Student: The target is a FAD-binding FR-type domain-containing protein from Bacteroidota.

Target sequence: MPKTPKWMADAFEALFSGSYHPVQVTYTEMLTKTFKKVRFEGDLSKIKKHFSAGNIIEFRVSDTQFRHYTPSYFNQEKGVCEVLFYVHNQGVGSKWVEQLKVGDNYKLIGPGGKTALRTDVDFHFIFGDETSLGLMECLTREIPENYYCLAELDDKNLNIADELDFEIETCKKSTINKAQYAIEKTKEFLNNYQGNKENIAFYLTGNAKSIANLRNTLTKLGINQKTQIQTEPYWVEGKQGL

Starting minibinder: NKKLMKEIEKKLKQLIAKAKRELDKIGDDSEGEFDLFRPFKDLMFFIYELASDGDFDAAFKLVDKNL

Co-folded model of the target and the binder:
Amino acid sequence: MPKTPKWMADAFEALFSGSYHPVQVTYTEMLTKTFKKVRFEGDLSKIKKHFSAGNIIEFRVSDTQFRHYTPSYFNQEKGVCEVLFYVHNQGVGSKWVEQLKVGDNYKLIGPGGKTALRTDVDFHFIFGDETSLGLMECLTREIPENYYCLAELDDKNLNIADELDFEIETCKKSTINKAQYAIEKTKEFLNNYQGNKENIAFYLTGNAKSIANLRNTLTKLGINQKTQIQTEPYWVEGKQGL
Amino acid sequence: NKKLMKEIEKKLKQLIAKAKRELDKIGDDSEGEFDLFRPFKDLMFFIYELASDGDFDAAFKLVDKNL
């Protein structure tokens, strides 16, 4: 997200105040050096839209900037939202996350967006990176056995796998061709998949260029982009957020 | 260019007024408020970024297309 003048960010908050929900931080934990679990609580019962796993929320992380996240857990009746943040120490969003502590008050914006759990398919292919682990947790909580999570993780972040309640396969990030190793794993998965490939839902998340490359590969392999593929870009090189 | 930035900001205020009219049509109980909010916010922030980077022709073209 680019910066905006404060007057414009303030005008958005005033105009769309019905989407802003007061919450308080009630729990924080550094699961590893680079992942922070944060629990937000508040009265979320007023939200008209029913939360579907994979939906996004936003926070105003400064006077001039917003960031969007996929909750790892969201319960409207109990008024609870949990987010698994990737703390990479770069930019306004990461600094805001580092400073979150119990007792802090914020406004949760949303939930919404187009990304949501498909309930009319046989299998779920979920791709992402460090920014996607909350989405993977949220989706796999609803999908006990019929999923494959593929995560591009830097070596320093591999230890997060020990803290997750779901299975992931990891692969290297490519410095030359974005998603190259993830594409190789995806082709292997498709070659070995025994079910009807038309009944697989794909969730491509994380880096915008990695998403584009993997989507193009899936389409060339006969996966229907319109009916089978959802995307949720969280970041792209040279920008602080999406 | 301070004059062009002021013109862009004036047009952005017009987009906010348009968004308010569209929101008034939906009402307070709309499930669609966030789904209107996010794309509109992203559009306005992108227009402001274009102008801030000196791409005023692109910024004016995009803002006028959406007014």

Tutor: Every structure and every effect on binding here is a computational prediction, not a measurement.

Student: Assuming a binder with phenylalanine in place of Pro39 were built, would it beat the starting design?

Tutor: Most likely, yes. Neither residue makes steady contact with the target, but binder Asp28 now meets target Lys48, and binder Phe37 reaches target Phe66. Position 39 lies in the second helix, where proline cannot donate a backbone hydrogen bond, so replacing it may steady the helix. This variant becomes the template, the design that the next substitution builds on.

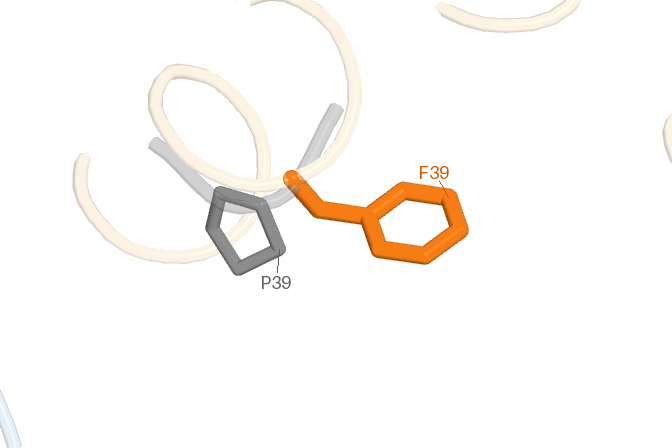
Phenylalanine (orange) in place of binder Pro39 (gray), with no target residue (otherwise blue) near enough to draw. These views use one predicted model apiece and draw its polar contacts as dashes; the text counts only contacts that most of the models share.

Student: Where does tyrosine in place of Phe45 stand relative to the template?

Tutor: Level in predicted binding. On the second helix, Phe45 touches target Met1 and Thr4; tyrosine touches Thr4, Met8 and Thr64, hydrogen-bonding to the Thr64 backbone. Meanwhile binder Ile16 loses target Trp7 and binder Glu33 loses target Gly18, perhaps cancelling any benefit. Phe45 stays.

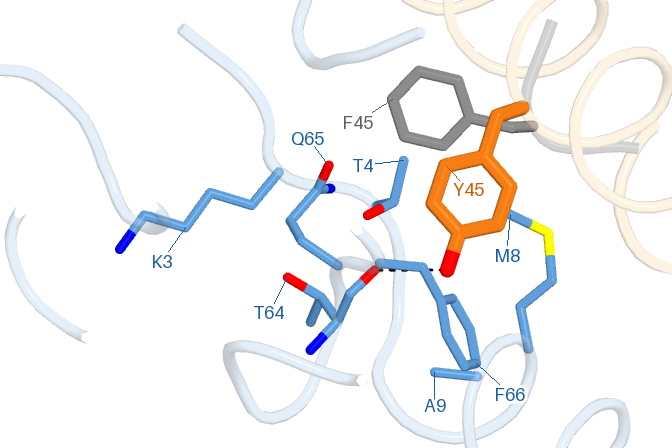
Tyrosine in place of binder Phe45, near target Thr4, Met8, Thr64 and Phe66.

Student: Does alanine in place of Met44 disrupt association with the target?

Tutor: No, association is predicted to improve. Alanine keeps this second-helix position against target Met8 and Phe12. Binder Ile16, Ala19 and Phe45 gain contacts with target Phe12, Phe16 and Ala9, respectively, although binder Phe37 loses Phe12. The smaller side chain may let the target's hydrophobic helix settle closer to both binder helices. Ala44 joins the template.

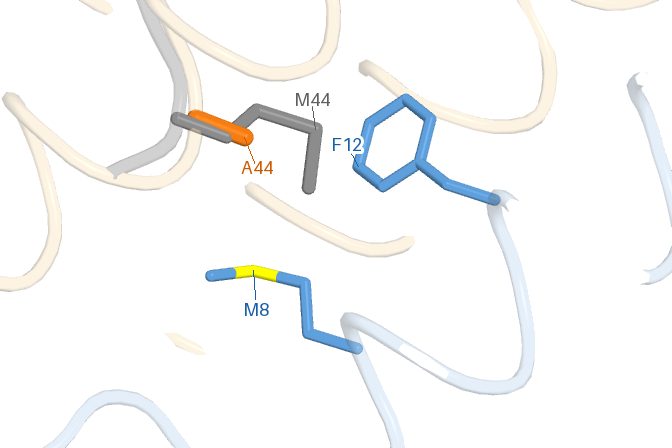
Alanine in place of binder Met44, beside target Met8 and Phe12.

Student: Can I order alanine in place of Ser52 without worrying about losing binding?

Tutor: Yes, binding is expected to hold steady. Both small residues rest against target Pro2 from the second helix, suggesting that the hydroxyl adds little. The template keeps Ser52.

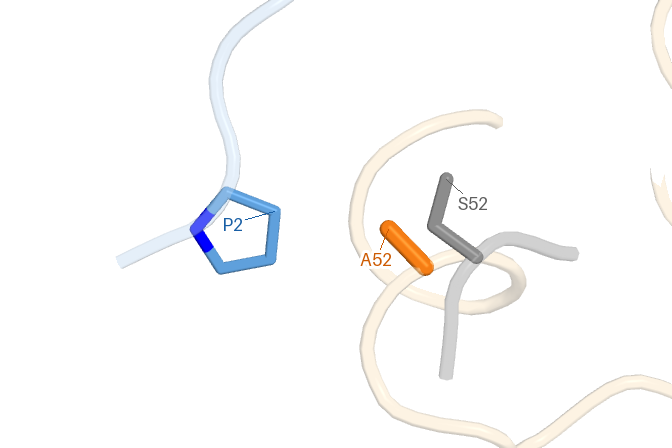
Alanine in place of binder Ser52, beside target Pro2.

Student: Assume tryptophan goes in place of Glu49. Is binding predicted to drop?

Tutor: Yes, it is predicted to drop sharply. Glu49, on the second helix, has no steady target contact in the template, and the variant cannot be placed reliably on the target, so contacts do not explain the loss. Glu49 stays.

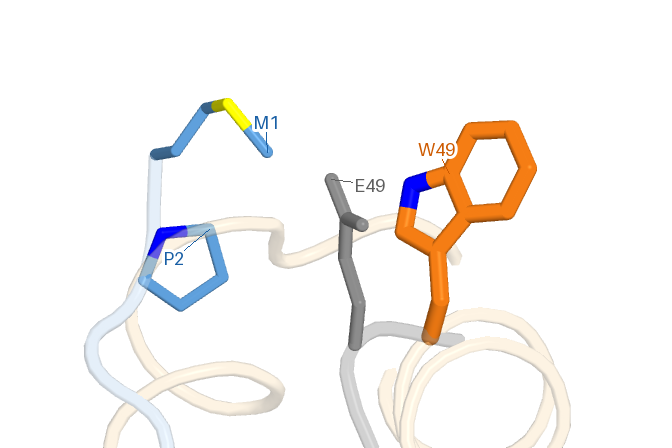
Tryptophan in place of binder Glu49, overlaid on the template's pose near target Met1 and Pro2.

Student: Should tyrosine in place of Arg38 be considered a gain-of-binding substitution?

Tutor: No, it loses a great deal of predicted binding. From the second helix, Arg38 lies against target Ile56 and forms a salt bridge with Glu58. Tyrosine only grazes target Glu58 and His68, and binder Ala19 and Glu33 lose contacts too. A neutral ring cannot replace the charge pair, which probably accounts for much of the loss. Arg38 stays.

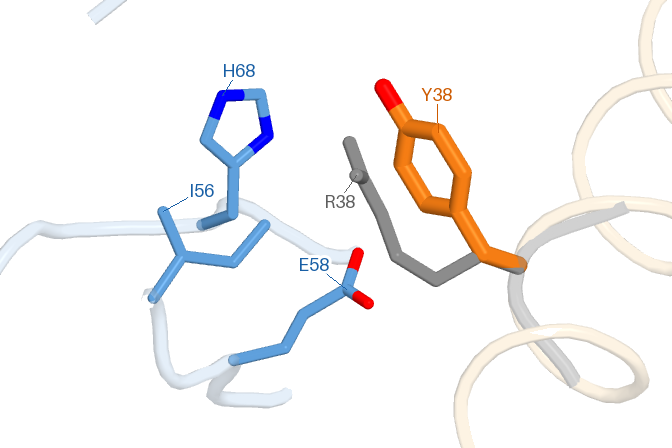
Tyrosine in place of binder Arg38, near target Ile56, Glu58 and His68.

Student: If the variant with lysine in place of Asp28 were built, would it beat the template?

Tutor: Most likely, yes, the prediction says. In the binder's loop, Asp28 forms a salt bridge with target Lys48; lysine instead hydrogen-bonds to target Ser17. Binder Ser30 and Glu31 give up polar links to target Lys49, but Glu31 meets Lys48, and binder Phe34 gains contact with target Ile57 and a backbone hydrogen bond to Ser19. The loop seems to find an arrangement worth more than the lost salt bridges. Lys28 is carried forward.

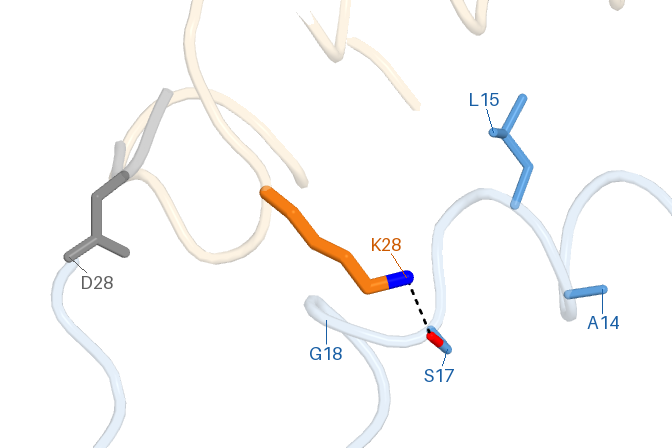
Lysine in place of binder Asp28, with the old binder overlaid on the new pose, near target Ala14, Leu15, Ser17 and Gly18.

Student: Where does tyrosine in place of Asp29 stand against this template?

Tutor: Level, as modelled. This loop aspartate only brushes target Gly18 and Lys48. Tyrosine settles against Gly18, and binder Lys28 against target Ser17, but that extra packing apparently counts for little. Asp29 stays.

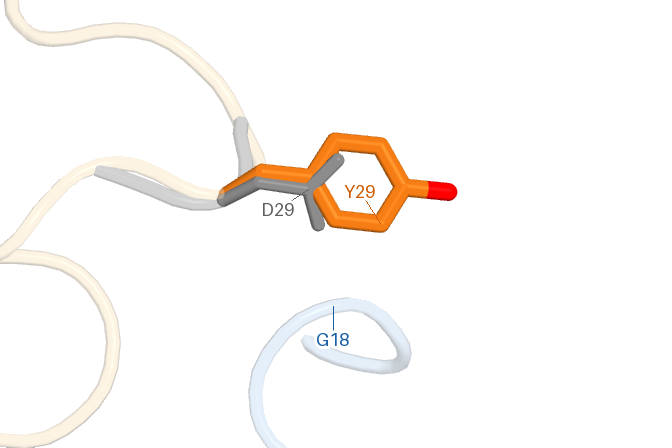
Tyrosine in place of binder Asp29, beside target Gly18.

Student: Does phenylalanine in place of Leu36 disrupt association?

Tutor: Yes, the computed association is weaker. Both residues meet target Phe16 from the second helix, so the contacts offer no clear reason. The larger, stiffer ring may simply fit less well. Leu36 stays.

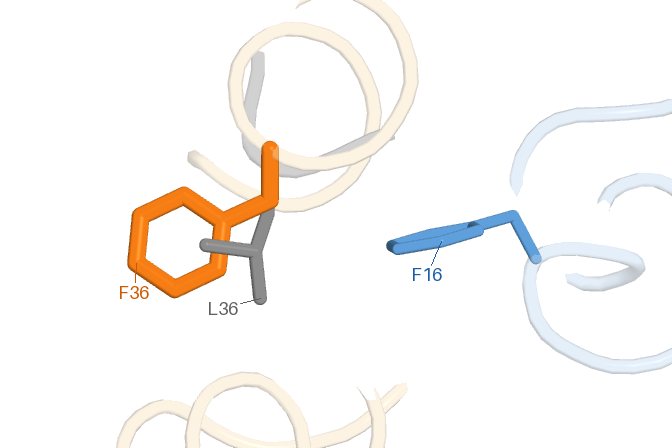
Phenylalanine in place of binder Leu36, beside target Phe16.

Student: Can I use histidine in place of Lys28 without losing binding?

Tutor: Yes, predicted binding holds steady. Histidine loses the hydrogen bond to target Ser17 and scarcely reaches target Leu15. The earlier round's gain at this loop position may therefore owe more to removing aspartate than to making that bond. The template keeps Lys28.

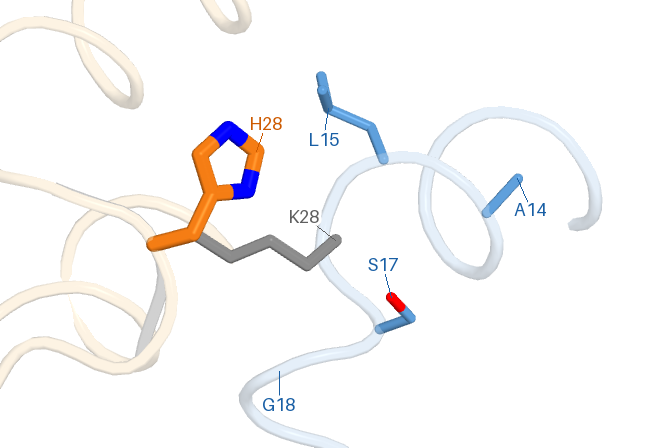
Histidine in place of binder Lys28, near target Ala14, Leu15, Ser17 and Gly18.

Student: Suppose isoleucine goes in place of Ala19. Does binding drop?

Tutor: Yes, a large drop is predicted. Ala19, on the first helix, sits against target Phe16. Isoleucine also reaches target Phe12 and Leu15, but binder Lys28 loses its bond to target Ser17. Binder Glu33 loses its bonds to the backbone of target Gly18 and Ser19, though it gains another to Ser19. The added bulk may push the target's helix out of position. Ala19 stays.

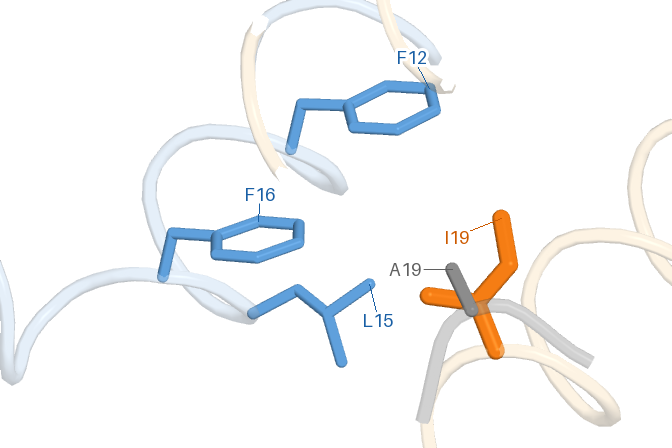
Isoleucine in place of binder Ala19, among target Phe12, Leu15 and Phe16.

Student: Does leucine in place of Asp53 count as a gain of binding?

Tutor: No, it is predicted to be neutral. Asp53, on the second helix, only skims target Pro2, and leucine makes no lasting contact, so a hydrophobic side chain seems to have little to cover here. Asp53 stays.

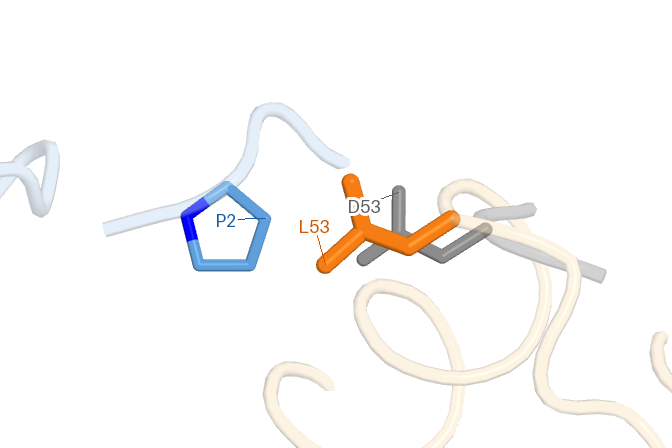
Leucine in place of binder Asp53, near target Pro2.

Student: Would a binder built with methionine in place of Ala19 beat the template?

Tutor: Probably not; it is predicted to fall far short. Methionine touches target Phe12 instead of Phe16, while binder Phe45 trades target Ala9 for Phe12. Both a branched and a flexible replacement fare badly, which points to size as the problem. Ala19 stays.

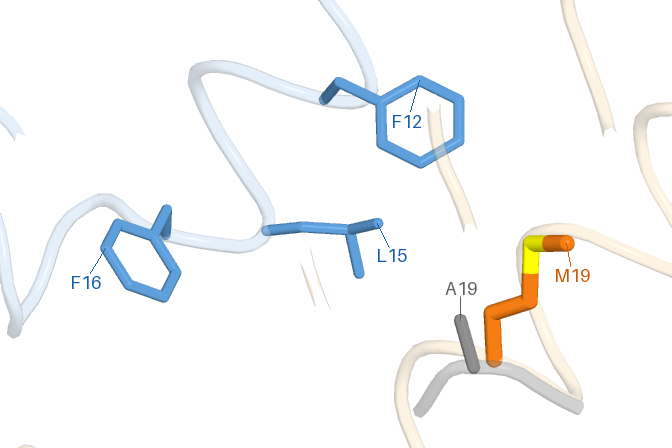
Methionine in place of binder Ala19, among target Phe12, Leu15 and Phe16.

Student: Where does arginine in place of Lys41 stand?

Tutor: Level with the template in predicted binding. Either residue extends from the second helix along target Phe12 and Phe66 and forms a salt bridge with Glu58. A few contacts elsewhere lapse, but so does a potentially repulsive approach of binder Asp42 to target Glu58. Either long, positive side chain seems to serve, and Lys41 stays.

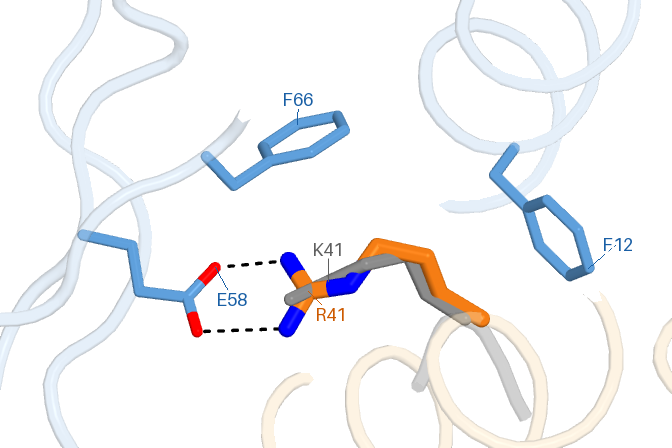
Arginine in place of binder Lys41, beside target Phe12, Glu58 and Phe66.

Student: Does histidine in place of Lys13 disrupt association?

Tutor: No, modelled association is unaffected. Both lie against target Trp7 from the first helix, and histidine's ring plausibly covers it about as well as lysine's carbon chain does. Lys13 stays.

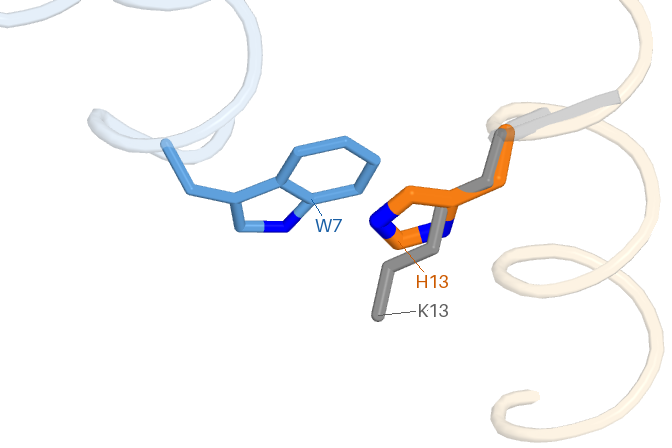
Histidine in place of binder Lys13, beside target Trp7.

Student: Can I order serine in place of Asp29 without sacrificing binding?

Tutor: Yes, binding is expected to stay about the same. Like aspartate, serine hardly meets target Gly18 and Lys48. Binder Lys28 gains packing against target Ser17 and Gly18, while binder Phe37 loses target Tyr20. This loop position appears tolerant, and Asp29 stays.

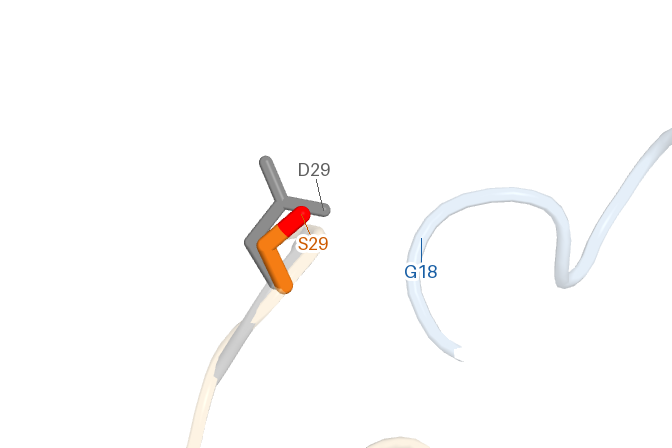
Serine in place of binder Asp29, near target Gly18.

Student: Which design comes out best overall?

Tutor: The one carrying Phe39, Ala44 and Lys28. It is predicted to bind far better than the start, with a confidently modelled interface.

Its sequence: NKKLMKEIEKKLKQLIAKAKRELDKIGKDSEGEFDLFRFFKDLAFFIYELASDGDFDAAFKLVDKNL

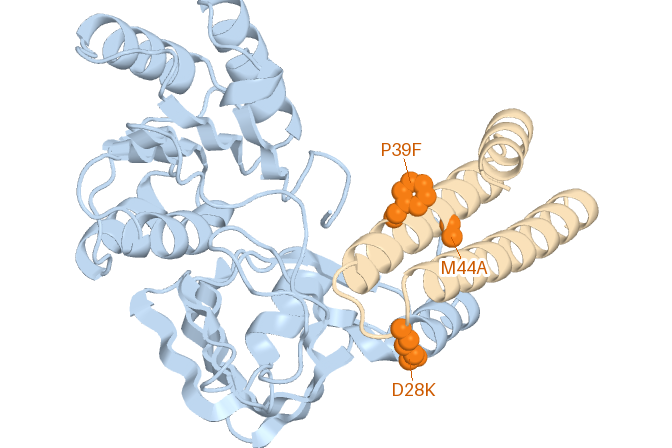
The final complex, with the target pale blue, the binder pale orange, and binder Lys28, Phe39 and Ala44 as orange spheres.

Student: So what does this target want from a binder?

Tutor: The predictions favor a close hydrophobic fit around target Trp7, Met8, Phe12, Leu15 and Phe16. The binder supplies it with aliphatic Leu12, Ile16, Leu23 and Leu36 and aromatic Phe37, Phe40, Phe45 and Tyr48, while its Phe34 covers the patch around target Ile56 and Ile109. Binder Glu33 and Asp35 add hydrogen bonds to the target's backbone. Of these positions, only 36 and 45 are varied here, so the other roles rest on modelled contacts.

They also favor positive side chains at binder positions 38 and 41 facing target Glu58, small alanines at 19 and 44, phenylalanine over proline at 39, and lysine or histidine over aspartate at 28. Binder positions 13, 29, 52 and 53 tolerate the substitutions tried. The predictions weigh against extra bulk at 19, phenylalanine at 36, tyrosine at 38 and tryptophan at 49.